# Changing a minibinder at its interface with a DUF7662 domain

The target was a DUF7662 domain-containing protein from Chloroflexota.

Target sequence: MLMAKYRPLAKFLEDSARTEGTVILSFAQIEDVTGTALPASARAYRSWWGNDSYHVQAVAWRAAGWRVFKVDMGRQVVTFIRAS

Starting binder sequence: MTKREKLEELLKILIADAKGEDLDISVEPNDSFDTLVAKVIAVYKEYYGEPDSFILEIFAEIGLISQ

Backbone model:
């Protein structure tokens, strides 16, 4: 169930890989893509966006071939880069 | 913020993550520090699974574990 939550984000990133090496999304745009709210931890802790964990969200973007390059918690914006 | 205040905030945020789960866990003013840690781990495990870099980095920032 949790894995399916971020599948739409993974698909968005997979589709973007055809033309983009960098994708910048606001937290709101990510919520629009997934159709559900980000958990409170995503807004409170930078480490929620970490690439090196078993987080279902991190598994999703890594499986799509992307990784978080940076997150701006104040502006609520995430920069993804192609992992490969 | 004190170490205890940071831990209480973390627990509240994790409880919010896990809303919609049937958890009987809340921040109580009289919880010992060790009880708060145990509650954090219990709520985290329910929603995220086994502790990983996400929660361990926060524990390090709070001063519960070393870098």
């Amino acid at each position: 169930m949790l894995m399916a939550k971020y599948r739409p984000l993974a698909k968005f990133l997979e589709d973007s890989a055809r033309t983009e090496g960098t994708v910048i999304l606001s937290f709101a745009q990510i919520e629009d893509v997934t159709g559900t709210a980000l958990p409170a931890s995503a807004r409170a802790y930078r480490s929620w966006w970490g690439n090196d964990s078993y987080h279902v969200q991190a598994v999703a973007w890594r499986a799509a071939g992307w990784r978080v390059f940076k997150v701006d918690m104040g502006r609520q914006v995430v920069t993804f880069i192609r992992a490969s | 913020m004190t170490k205890r205040e940071k831990l209480e905030e973390l627990l509240k945020i994790l409880i919010a993550d896990a809303k919609g789960e049937d958890l009987d866990i809340s921040v109580e003013p009289n919880d010992s520090f060790d009880t708060l840690v145990a509650k954090v781990i219990a709520v985290y495990k329910e929603y995220y699974g086994e502790p990983d870099s996400f929660i361990l980095e926060i524990f390090a920032e709070i001063g519960l574990i070393s870098q």

All structures and binding effects described here were computed rather than measured, and only experiments could confirm them.

## The loop leading into helix 3

The first mutant carried p.Pro51Asn, in a binder loop where proline made no lasting contact with the target. The change was predicted to be advantageous, so this mutant became the template, the best design so far and the basis for further changes. Asn51 settled against the target's Tyr54, as did the binder's Ser53 and Phe54. In exchange, the binder's Asp52 lost its hydrogen bonds to target Tyr54 and His55, and Phe54 left target Ser41. Removing proline's backbone constraint may have let this region fit better around the tyrosine.

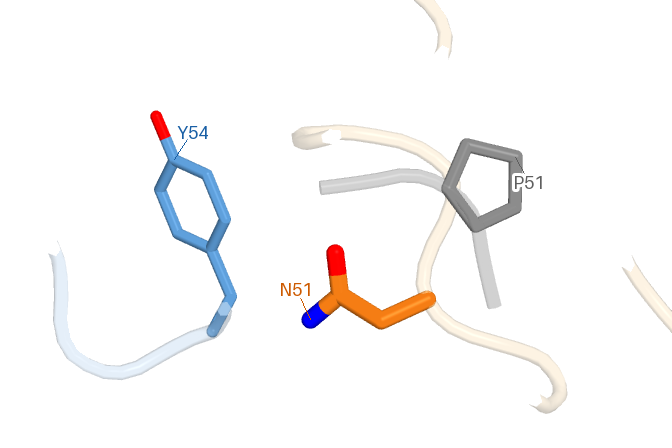
The p.Pro51Asn change beside target Tyr54, with the old binder laid onto the new pose, the old side chain gray, the new one orange and target residues blue. Throughout, dashed lines are the polar contacts of just the one model drawn; the text counts only contacts that most of the models share.

## The faces of the three helices

Next, p.Leu10Thr was paired with p.Glu61Arg. In binder helix 1, Leu10 had rested on target Tyr45. In helix 3, Glu61 had lain against target Tyr45 and Arg46, hydrogen bonding to the backbone of Arg46 and Ser47 and to the Ser47 side chain. The modelled interaction got much weaker, and no reliable binding arrangement emerged. Arginine cannot accept hydrogen bonds as a carboxylate does, and threonine offers less nonpolar surface than leucine, so either change could have been responsible.

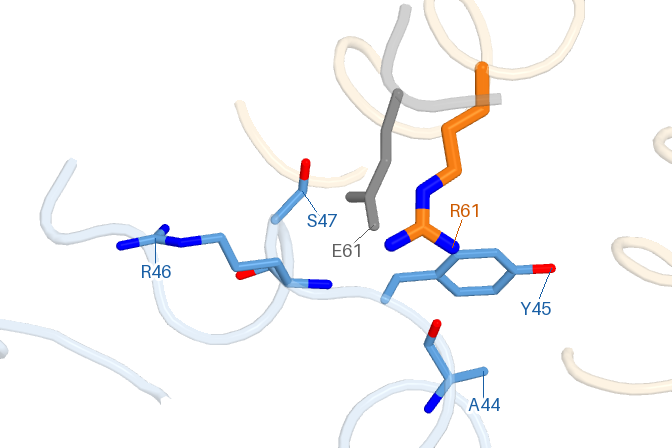
The p.Glu61Arg change, laid onto the template's pose, with target Tyr45, Arg46 and Ser47.

Another mutant combined p.Asp17Asn and p.Phe54Asp. The binder's Asp17, in helix 1, had touched target Pro39 and Ser41 and hydrogen bonded to the backbone of Ala40 and Ser41 and to the Ser41 side chain. Its Phe54, in helix 3, had nestled among target Ser47, Trp48, Tyr54 and His55. The pair was predicted to be severely damaging, leaving the binder's position uncertain. Asp17 had probably been capping the start of a target helix, where free backbone NH groups favor a negative charge. The mutant both neutralized that charge and put a new one in an aromatic niche.

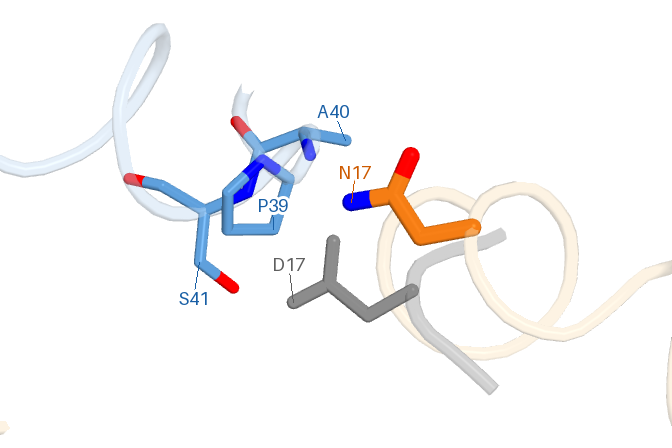
The p.Asp17Asn change, laid onto the template's pose, with target Pro39, Ala40 and Ser41.

In binder helix 2, p.Tyr47Trp replaced a ring that had leaned on target Leu2 and Pro39 and hydrogen bonded to Lys5. Predicted binding fell sharply. Trp47 only grazed Leu2, and other contacts vanished too: binder Ile13 with target Ala44, Asp17's packing on target Ser41, and the hydrogen bond from binder Tyr48 to target Trp48. The bulkier indole, lacking tyrosine's hydroxyl, apparently fitted poorly enough to disturb its neighbors.

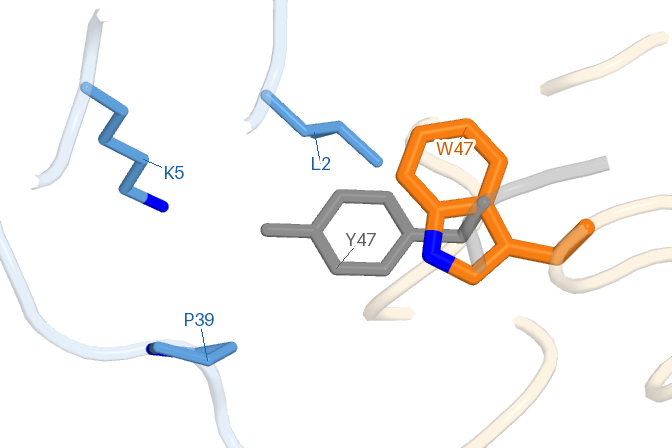
The p.Tyr47Trp change with target Leu2, Lys5 and Pro39.

The change p.Glu57Val fell in binder helix 3. Glu57 had packed against target Tyr54 and hydrogen bonded to it and to His55, while sitting close to the like-charged target Asp52. With valine, the modelled interaction became far weaker. Val57 touched only target Ser47, and the binder's Ser53 and Phe54 came away from Tyr54. The glutamate's hydrogen bonds seemed to be worth more than relief from the nearby negative charge.

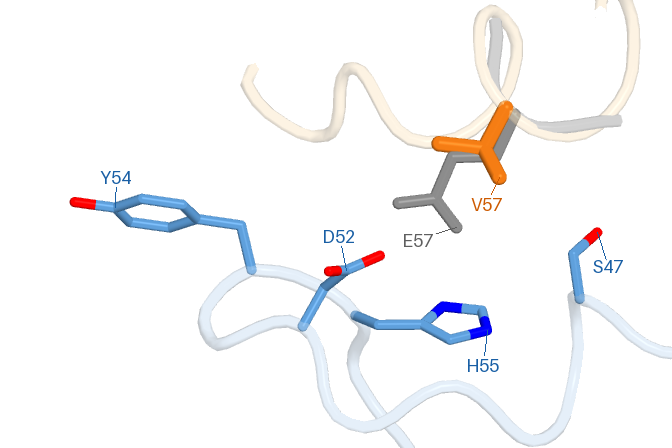
The p.Glu57Val change with target Ser47, Asp52, Tyr54 and His55.

Both p.Phe54Asn and p.Glu61Trp altered helix 3, replacing the binder's ring beside target Trp48 and its carboxylate at target Arg46 and Ser47. Together they were predicted to be highly damaging, and the complex could not be modelled with confidence. Plausibly each site received the chemistry that suited the other: a polar group among aromatic rings, and a large ring facing hydrogen bond donors.

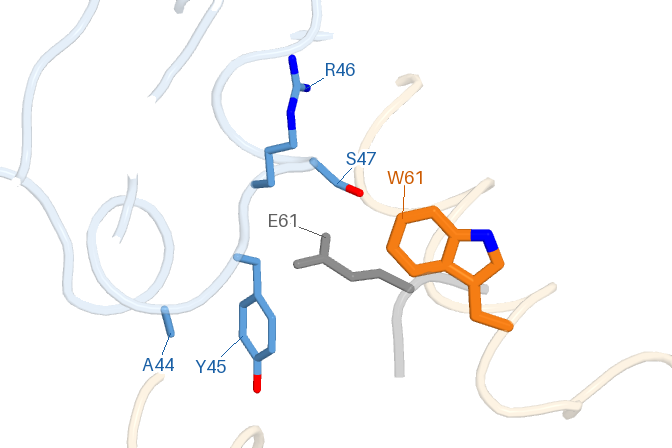
The p.Glu61Trp change, laid onto the template's pose, with target Tyr45, Arg46 and Ser47.

A further mutant joined p.Glu9Trp to p.Phe54Ile. Glu9, in binder helix 1, had only brushed target Tyr45, whereas Phe54 had filled the niche by target Trp48 and His55. The predicted interaction weakened greatly, with no dependable placement of the binder. Isoleucine is hydrophobic but lacks a flat ring, so shape may have mattered at position 54, although the bulky Trp9 could also have interfered.

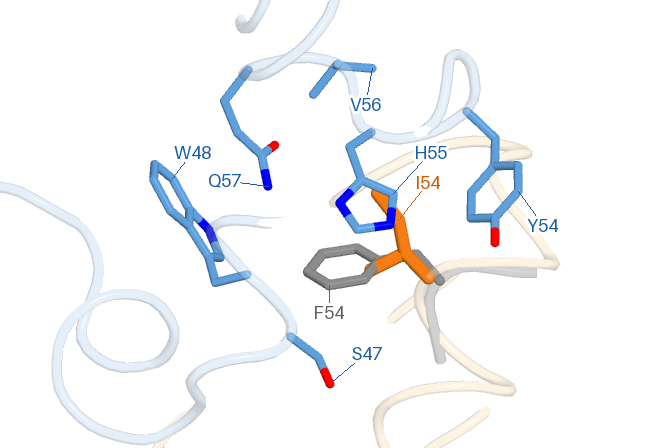
The p.Phe54Ile change, laid onto the template's pose, with target Ser47, Trp48, Tyr54 and His55.

On its own, p.Glu61Val removed the binder carboxylate that had hydrogen bonded to target Arg46 and Ser47. This was predicted to be very damaging, and no trustworthy complex formed. The single change showed that position 61 mattered in itself. Valine, arginine and tryptophan all lack side-chain oxygens to accept those hydrogen bonds, a likely common thread.

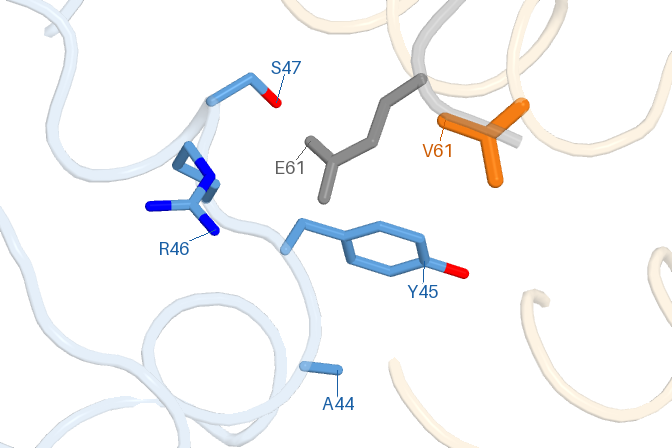
The p.Glu61Val change with target Tyr45, Arg46 and Ser47.

Methionine entered twice with p.Asp17Met and p.Phe54Met, replacing the binder's hydrogen bond partner for target Ala40 and Ser41 and its ring against target Trp48. Computed binding dropped steeply, and the docking became unreliable. A flexible, nonpolar chain was probably a poor stand-in for a helix cap or a rigid ring, but the two effects could not be separated.

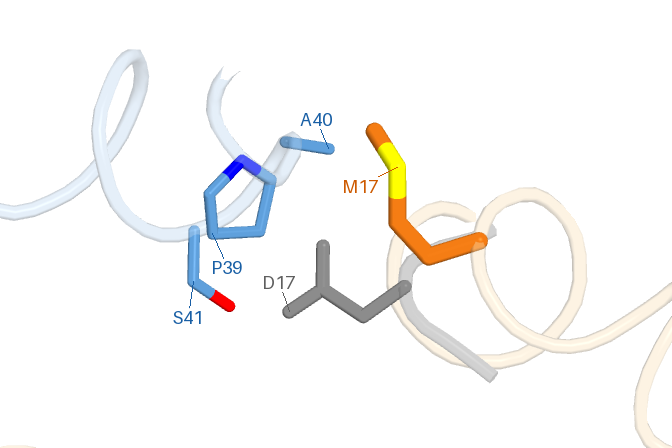
The p.Asp17Met change, laid onto the template's pose, with target Pro39, Ala40 and Ser41.

## Around the target's Tyr45

In binder helix 1, p.Glu9Val accompanied p.Ile13Arg. Glu9 had scarcely reached target Tyr45, while Ile13 had sat against Ala40, Ser41, Ala44 and Tyr45. The modelled interaction got far weaker and had no well-defined geometry. A long, charged arginine on that snug, largely nonpolar surface was the likelier cause, though it was not tested alone.

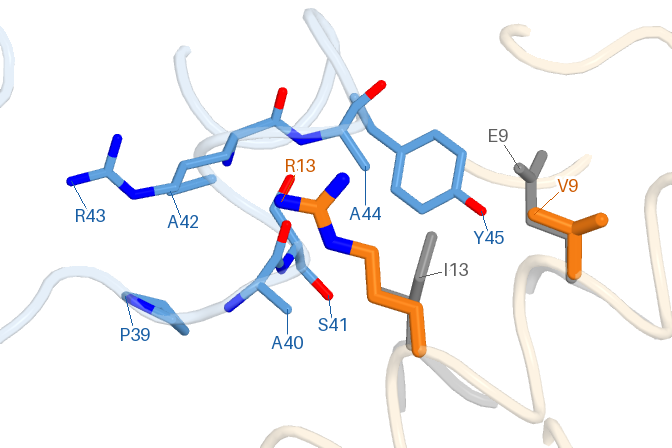
The p.Ile13Arg and p.Glu9Val changes, laid onto the template's pose, with target residues Pro39 to Tyr45.

The next mutant restored the loop proline with p.Asn51Pro and added p.Ile58Phe in helix 3. The binder's Asn51 had touched target Tyr54, and its Ile58 had packed against target Tyr45. The combination was predicted to be strongly damaging, with no credible bound arrangement. This mutant differed from the starting binder only by Phe58, and that binder had formed an interface, so the larger ring probably crowded Tyr45.

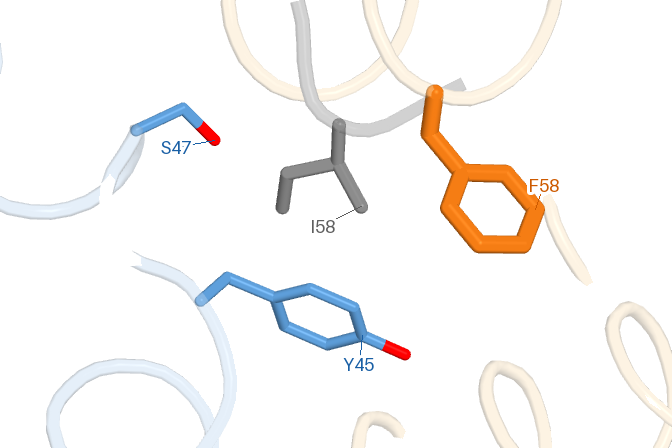
The p.Ile58Phe change with target Tyr45 and Ser47.

The changes p.Ile58Leu and p.Ile62Phe involved two isoleucines a turn apart in binder helix 3, both of which had contacted target Tyr45. Predicted binding was much poorer, and the binder could not be placed with any certainty. Both replacements were hydrophobic, which suggested that the packing around Tyr45 was sensitive to branching or size.

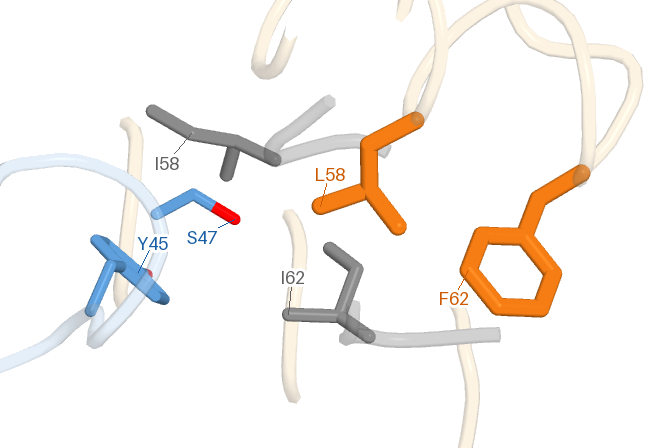
The p.Ile58Leu and p.Ile62Phe changes, laid onto the template's pose, with target Tyr45 and Ser47.

## The rim and the adjoining contacts

One mutant brought together p.Gly20Gln and p.Ser53Gly. Gly20, in a binder loop, had no persistent target contact, and Ser53, at the start of helix 3, had rested on target Tyr54. The modelled interaction got stronger, and both changes passed into the template. Gln20 stayed clear of the target and Gly53 hardly touched Tyr54. However, binder Asn51 gained a hydrogen bond to the Tyr54 backbone, Tyr48 gained one to target Ser41, and Glu57 reached target Ser47, while Asp17 stopped packing on Ser41. Glycine's small size may have allowed a closer fit, but neither change was tried alone.

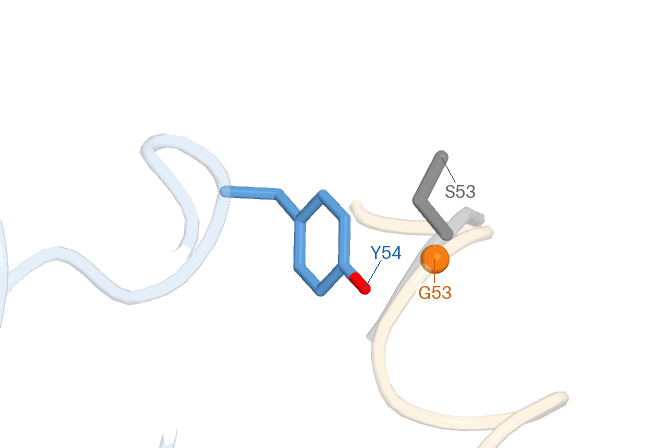
The p.Ser53Gly change beside target Tyr54.

From this template came p.Asp17Glu with p.Ile58Ser. The binder's Asp17 had touched target Pro39 and Ala40 and hydrogen bonded to Ala40 and Ser41, and Ile58 had lain against target Tyr45. These changes were predicted to be severely damaging, and no convincing complex remained. Glutamate kept the charge but may have been too long for the cap, while serine gave up nonpolar packing. As with phenylalanine and leucine, the residue at 58 no longer had isoleucine's shape.

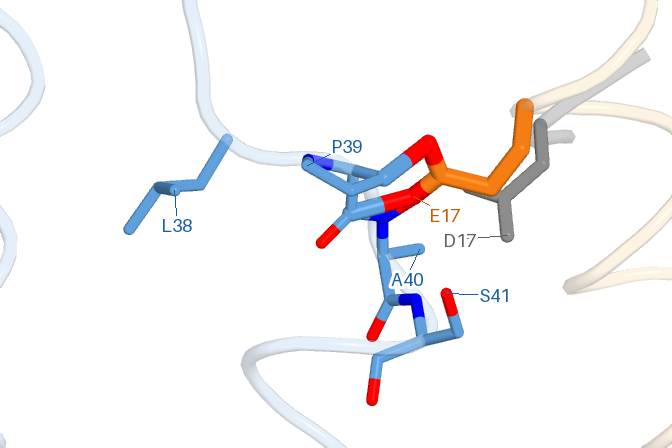
The p.Asp17Glu change with target Pro39, Ala40 and Ser41.

The reversion p.Gln20Gly was coupled with p.Glu46Lys in binder helix 2. Neither old residue had kept up any contact with the target. The pair was predicted to be advantageous, and this mutant took over as the template. Neither new residue engaged the target steadily either. Binder Asp17 regained its packing on target Ser41, and Asn51 lost its hydrogen bond to target Tyr54. These contacts did not explain the gain, although it did show that Gln20 was dispensable.

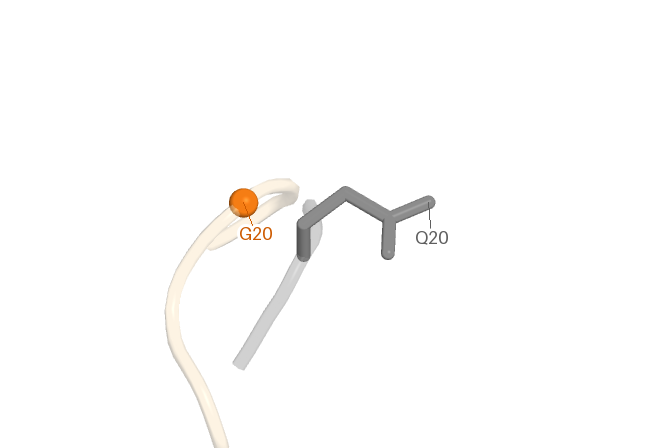
The p.Gln20Gly change, with no target residue close enough to be drawn.

Then p.Leu10Lys was combined with p.Glu57Leu. The binder's Leu10 had packed against target Tyr45, and Glu57 had touched target Ser47 and Tyr54 and hydrogen bonded to Tyr54 and His55. The modelled interaction weakened drastically, and the binding mode became uncertain. Leucine, like valine before it, could not make Glu57's hydrogen bonds, and lysine, like threonine, made position 10 more polar. Either or both could have contributed.

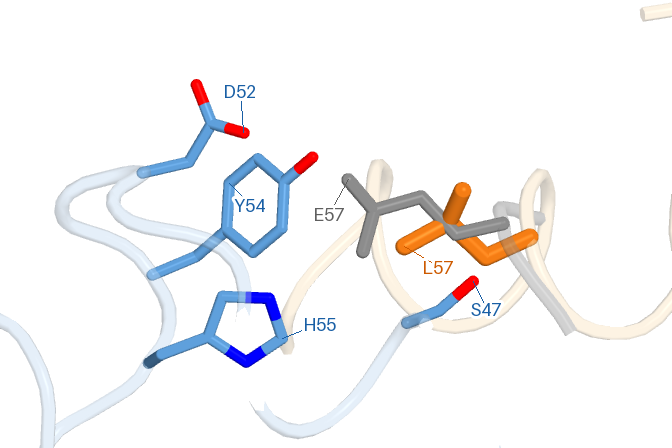
The p.Glu57Leu change, laid onto the template's pose, with target Ser47, Asp52, Tyr54 and His55.

## What the target wants from a binder

The best design carried p.Glu46Lys, p.Pro51Asn and p.Ser53Gly. It was predicted to bind far better than the starting binder, through a confidently modelled interface.

Final binder sequence: MTKREKLEELLKILIADAKGEDLDISVEPNDSFDTLVAKVIAVYKKYYGENDGFILEIFAEIGLISQ

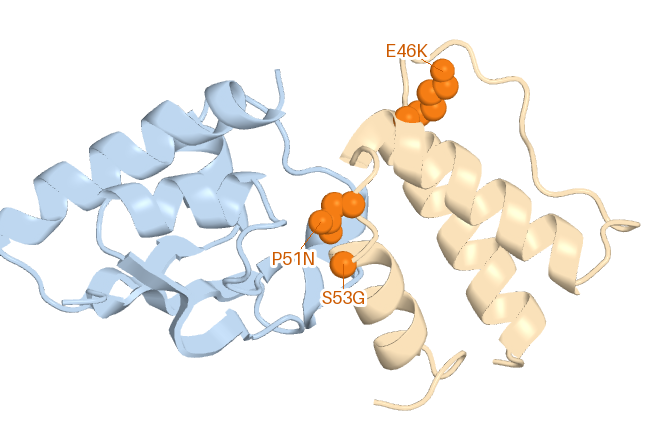
The whole final complex, with the target pale blue, the binder pale orange and the side chains that differ from the start as orange spheres.

The predictions favored aliphatic side chains around the target's Tyr45, supplied by binder Leu10, Ile13, Ile58 and Ile62. They also favored aromatic rings: binder Phe54 among target Ser47, Trp48, Tyr54 and His55, Tyr47 against target Leu2 and Pro39, and Tyr48 hydrogen bonding to target Ser41 and Trp48. Binder carboxylates completed the interface, with Asp17 at target Ala40 and Ser41, Glu57 at Tyr54 and His55, and Glu61 at Arg46 and Ser47.

Single changes gave the clearest warnings, against valine at binder position 57 or 61 and tryptophan at 47. Paired changes argued, less directly, against polar or reshaped side chains around target Tyr45, and against replacing the binder's Phe54 or Asp17. The predicted gains came at the rim, where the models favored asparagine over proline at binder position 51 and, with less certain individual credit, glycine at 53 and lysine at 46.